The starting design is a nanobody of 118 residues, set against a largely helical surface of a DinB-like domain-containing protein from unclassified Chloroflexota. The structures and outcomes described here all come from a prediction model, with nothing measured at the bench.

Target: MHTRDEAWGALDSGFKTFMDTMGQLTEEELTSRPVVGKWSVKDVVAHVWSLMEEAARTVKAWDGRRPWQEGVAFDDEWNERHVREKEALALIAVVDGLTGAHRQLMHLLDVAEDEALAVVAKDPKGEEMPLVDYFYAMAQYYNDHVNDLKAYQDHCLECD

Starting nanobody: QVQLVESGGGLVQAGGSLRLSCAASGSDLSIHLMGWYRQAPGKQRDFLAVIIFDDHTFYADSVKGRFTISRDNAKNTAYLQMNSLKVEDTAVYYCAASGYDDGGTLYWGQGTQVTVSS

A model of the two together, with the target as the first chain:
Amino acid sequence: MHTRDEAWGALDSGFKTFMDTMGQLTEEELTSRPVVGKWSVKDVVAHVWSLMEEAARTVKAWDGRRPWQEGVAFDDEWNERHVREKEALALIAVVDGLTGAHRQLMHLLDVAEDEALAVVAKDPKGEEMPLVDYFYAMAQYYNDHVNDLKAYQDHCLECD
Amino acid sequence: QVQLVESGGGLVQAGGSLRLSCAASGSDLSIHLMGWYRQAPGKQRDFLAVIIFDDHTFYADSVKGRFTISRDNAKNTAYLQMNSLKVEDTAVYYCAASGYDDGGTLYWGQGTQVTVSS
């Protein structure tokens, strides 16, 4: 079981690395070219925003009693729908949304009682873990999508 | 609510520099994003720069390398350092902020005039 500080540090580091990677790109590079299927970098940010919002809901519902509900699979259809809902937003609005969701998640970690962080429940994928480990695991979504952004940068070396 | 007050505008020669300040007050303890926009006469309000709570920054392509946004958390103040100013930078400059509780709604200042003369 991770500590509160380890989970906090992983989320903080993940967010900072994701934002550093994105900040190396121009506004045109962020919005114009697909990096994952049809998704631009802006769409990847919108996706991560949606994941962090859902993580906050999962944390608030974390009580160790309810089994994982079928039909919330975070599959390609769920991902595409939430990206499309944000498609019309300007880049700054998407960055603001992710930033707010991230800060909400960090706040939930900060105020959680030590006893609450130890409660074992199933995450949305059906994996059992204490709540603190769920916070720690959310950093993986930042890291996974950093790799998506880096793959875009490697391909775009020929765009000049 | 959040109130934003810009300062530091004025007249400057092309090639010169100015530093704008935006002081936030009211519910300012929960601000997580501050930014700068500008509007030239007869044009739409254009995004320039933004800084988030952990000092990450984003810039419009037109000002990247010339403008630098920064902040001072103790004063709830954002700054825009503008270097190598051009006549086309002449505009009213607006500060914007988004608070923790406000769900992506930007609060706006009243603006400060910047005039770049050749």

Numbering runs sequentially along each chain, without an antibody scheme. In CDR2, I52, F53, H56 and F58 cover the target's helix from F15 to G23, and F53 also reaches its T99 and R103. Framework residues Y37 and F47 join V50 around the target's I92. In CDR1, H32 lies against target R103 and L33 against target D96, which also hydrogen bonds to S98 and the G104 backbone of CDR3. Each mutant alters the nanobody and is compared with the running best.

F53L+Y100V ranks lower than the start. The ring that covered target F15, T99 and R103 is gone, as is a CDR3 tyrosine with no steady contact. The model cannot place this mutant confidently, and either substitution could be responsible.

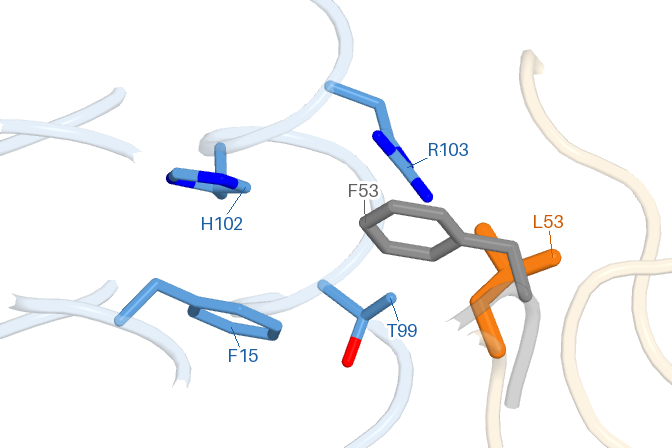
F53L beside target F15, T99, H102 and R103, with the old side chain gray, the new one orange and the target's residues blue. In every panel, a dashed line is a polar contact in that particular model; the text counts only contacts that most of the models share.

I52T is expected to reduce affinity. The isoleucine rests on target F15, and with threonine no reliable pose emerges. The smaller, more polar side chain may give up packing that this design depends on.

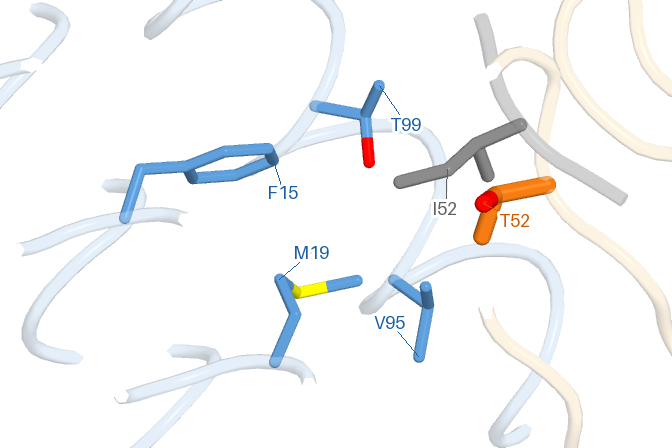
I52T with target F15, M19, V95 and T99.

With S98N, the modelled interaction gets weaker. Serine hydrogen bonds to target D96 at close quarters. Asparagine can also donate a hydrogen bond but may be too long here, though the mutant's placement is too uncertain to tell.

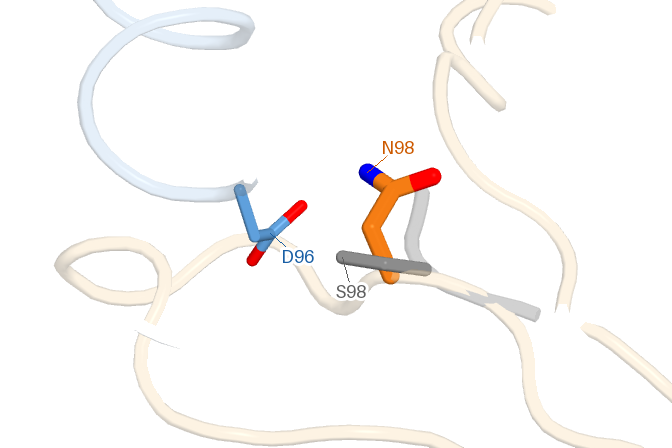
S98N next to target D96.

I31E+L33Y+F53V+F58Y gives a large predicted loss. Originally, I31 grazes target R103, L33 meets D96, F53 covers F15, T99 and R103, and F58 lies on M19, M22 and G23. With several packing sites altered and no dependable pose, the blame cannot be divided.

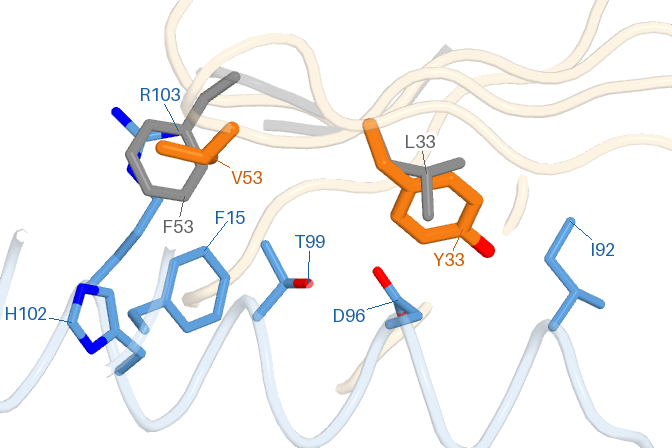
L33Y and F53V, laid onto the earlier design's pose, with target F15, I92, D96, T99 and R103.

D54L+S98M also ranks far lower. D54 only brushes target F15 and K16, while methionine at 98 lacks the hydroxyl that bonds to target D96. That missing bond is a plausible cause, but the pose is unresolved and D54L may contribute.

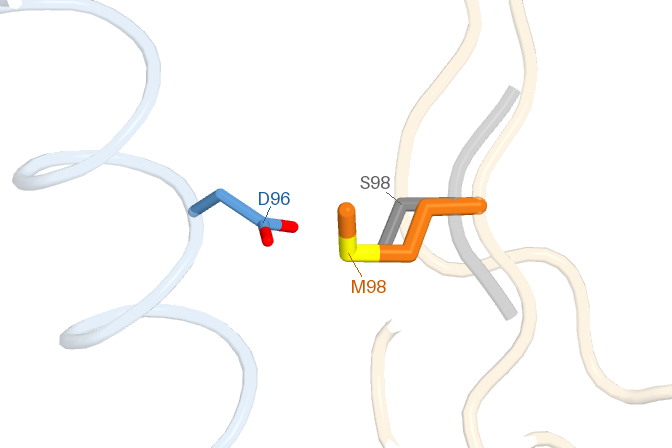
S98M, laid onto the earlier design's pose, beside target D96.

L33V is predicted to be beneficial and becomes the running best. Where leucine touches only target D96, valine meets I92, V95 and D96, and the nanobody's F47 picks up target L91. The shorter side chain may let the surfaces settle closer together.

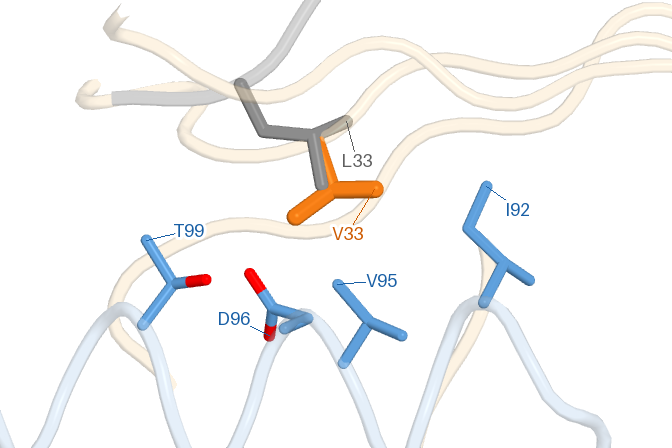
L33V among target I92, V95, D96 and T99.

For H56W+S98Y, the modelled interaction gets much weaker. Histidine lies along target K16, M19 and D20 and hydrogen bonds to D20, while serine bonds to D96. Two larger aromatic side chains could crowd these sites, although no trustworthy pose shows whether either does.

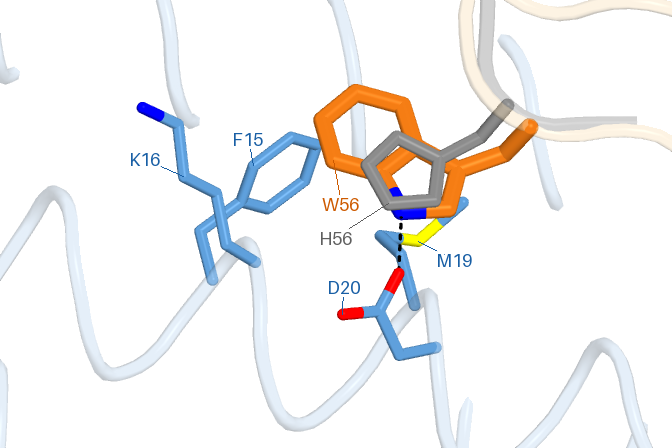
H56W with target F15, K16, M19 and D20.

H32N is expected to enhance affinity and is carried forward. In the running best, histidine simply rests against target T99 and R103. Asparagine keeps the T99 contact and hydrogen bonds to R103 and to both the side chain and backbone of D96. An amide both donates and accepts hydrogen bonds, which probably suits a spot between an acid and a base. The nanobody's I52 also gains contact with target T99.

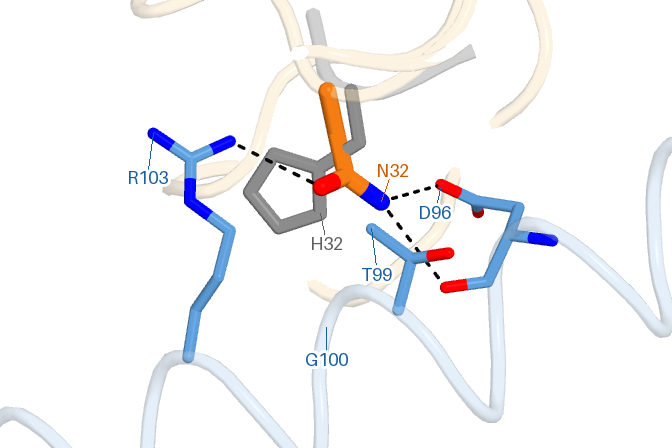
H32N with target D96, T99, G100 and R103.

V33L+F53Y+Y100F+L106F ranks higher, and all four substitutions are kept. Positions 33 and 53 retain their partners. The nanobody's Y100, by now lying on target G100 and R103 and bonding to the Q104 backbone, gives way to a phenylalanine against R103 and Q104. Position 106 moves from target I92 and A93 to D96. Elsewhere, S30 gains a hydrogen bond to target R103 and F47 leaves target L91. No single substitution can claim the gain, so this does not show that leucine beats valine at 33.

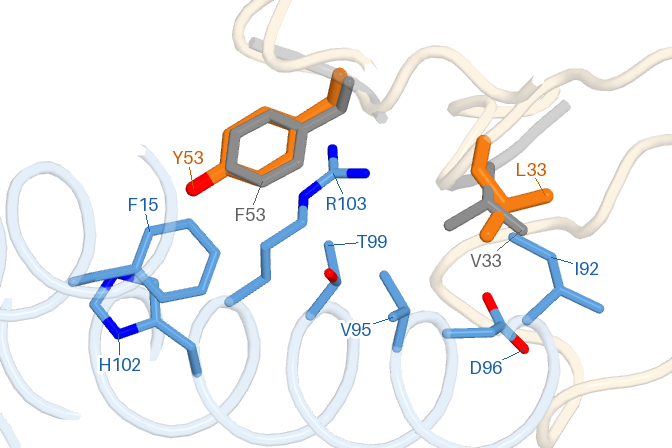
F53Y and V33L with target F15, I92, D96, T99 and R103.

S30D+I52T brings a predicted gain and becomes the running best. Aspartate turns the hydrogen bond with target R103 into a salt bridge. Threonine gives up the packing on target F15 and T99, and only skims M19, V95 and T99. Since I52T alone ranked lower earlier, the charge pair may be paying for it, but the surrounding design has changed too.

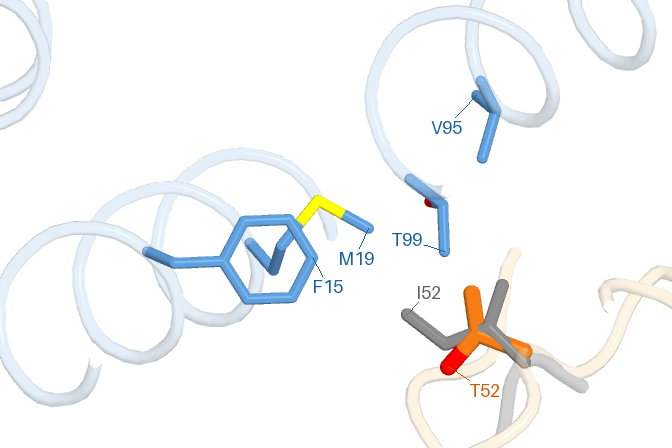
I52T with target F15, M19, V95 and T99.

L33Y is predicted to be strongly deleterious. Leucine sits against target D96, and with tyrosine the model finds no convincing placement. Both leucine and valine are accommodated here, so the ring is probably too bulky.

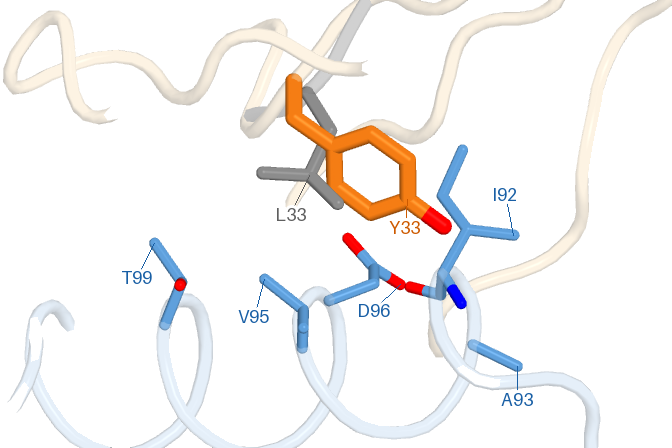
L33Y, laid onto the earlier design's pose, among target I92, A93, V95, D96 and T99.

Y53F is predicted to be neutral, so tyrosine stays. Either ring lies against target T99 and R103, suggesting that the hydroxyl adds little.

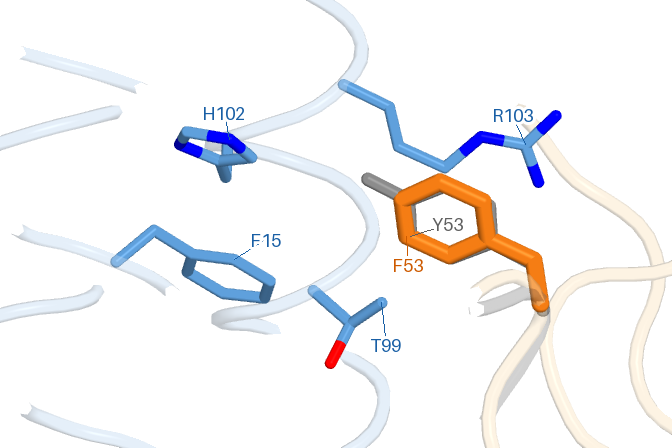
Y53F with target F15, T99, H102 and R103.

With L33V+H56F, the modelled interaction gets stronger, and both substitutions are retained. Valine keeps the contact with target D96. Phenylalanine loses histidine's hydrogen bond to target D20 but still covers K16, M19 and D20. The nanobody's F47 gains target E27 and L91, Y59 forms a backbone hydrogen bond with E27, and D61 leaves E27, separating two negative charges. Either substitution could drive this rearrangement.

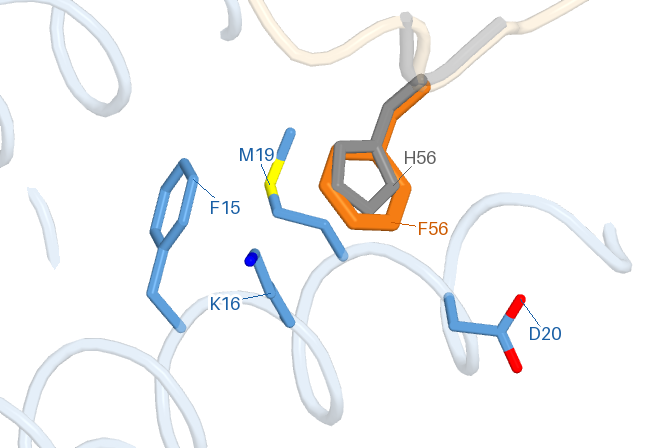
H56F with target F15, K16, M19 and D20.

F56L ranks lower and is dropped. Leucine keeps target K16 and M19 but trades D20 for F15. The nanobody's N32 loses its bond to target R103, F47 and Y59 lose target E27, and D61 returns to that like charge. A flat ring of moderate size may seat the nanobody better along this helix.

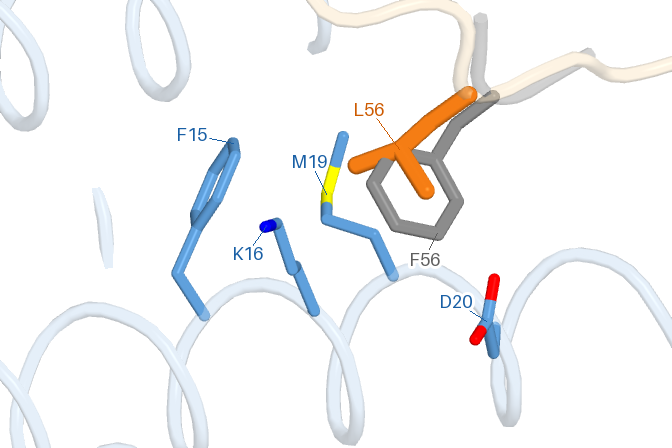
F56L with target F15, K16, M19 and D20.

G35F is expected to reduce affinity sharply. Glycine hardly reaches target I92, whereas phenylalanine presses against it. However, the nanobody's Y37 loses I92, and F47 shifts onto it from target E27 and L91. The new ring seems to disrupt existing packing, so an added contact need not be a net gain.

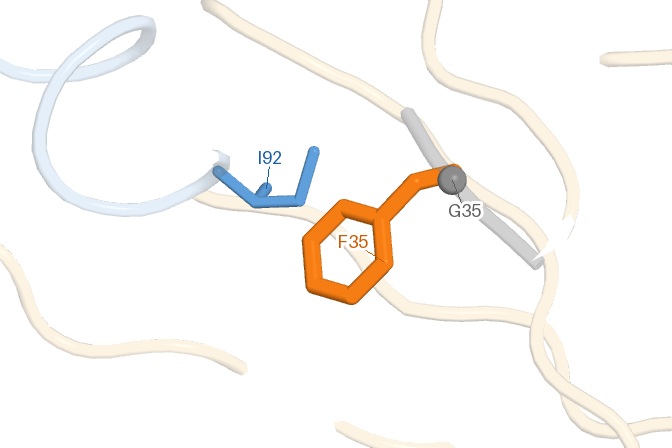
G35F beside target I92.

The overall best is the design reached with L33V+H56F. It differs from the start by S30D+H32N+L33V+I52T+F53Y+H56F+Y100F+L106F, ranks far higher, and has a confidently predicted interface.

Final nanobody: QVQLVESGGGLVQAGGSLRLSCAASGSDLDINVMGWYRQAPGKQRDFLAVITYDDFTFYADSVKGRFTISRDNAKNTAYLQMNSLKVEDTAVYYCAASGFDDGGTFYWGQGTQVTVSS

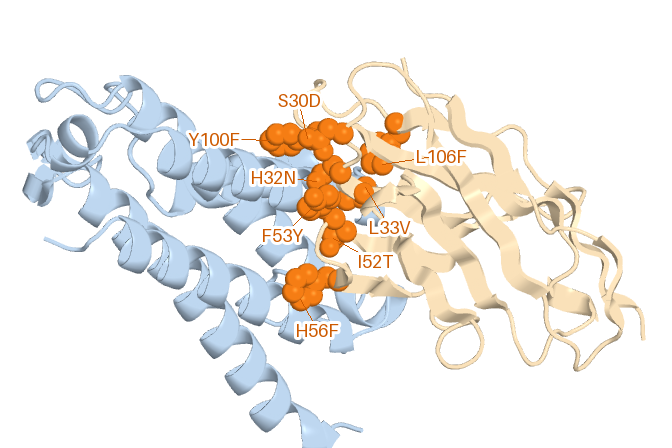
The whole final complex, with the target pale blue, the nanobody pale orange and the side chains that differ from the start as orange spheres.

Against this target, the predictions favor compact polar partners for its D96 and R103: asparagine at nanobody position 32, serine at 98 and, less certainly, aspartate at 30. They favor a modest aliphatic side chain at 33 and glycine at 35, leaving Y37 and V50 on the target's I92. Aromatic rings supply much of the remaining modelled packing, with F56 and F58 around the target's M19, F47 on its E27 and L91, and either tyrosine or phenylalanine at 53 against its R103. F100 and F106 add contacts, though their separate worth is untested. The predictions argue against bulky rings at 33 or 35, longer side chains at 98, leucine in place of the ring at 56, and threonine at 52 without other changes to support it.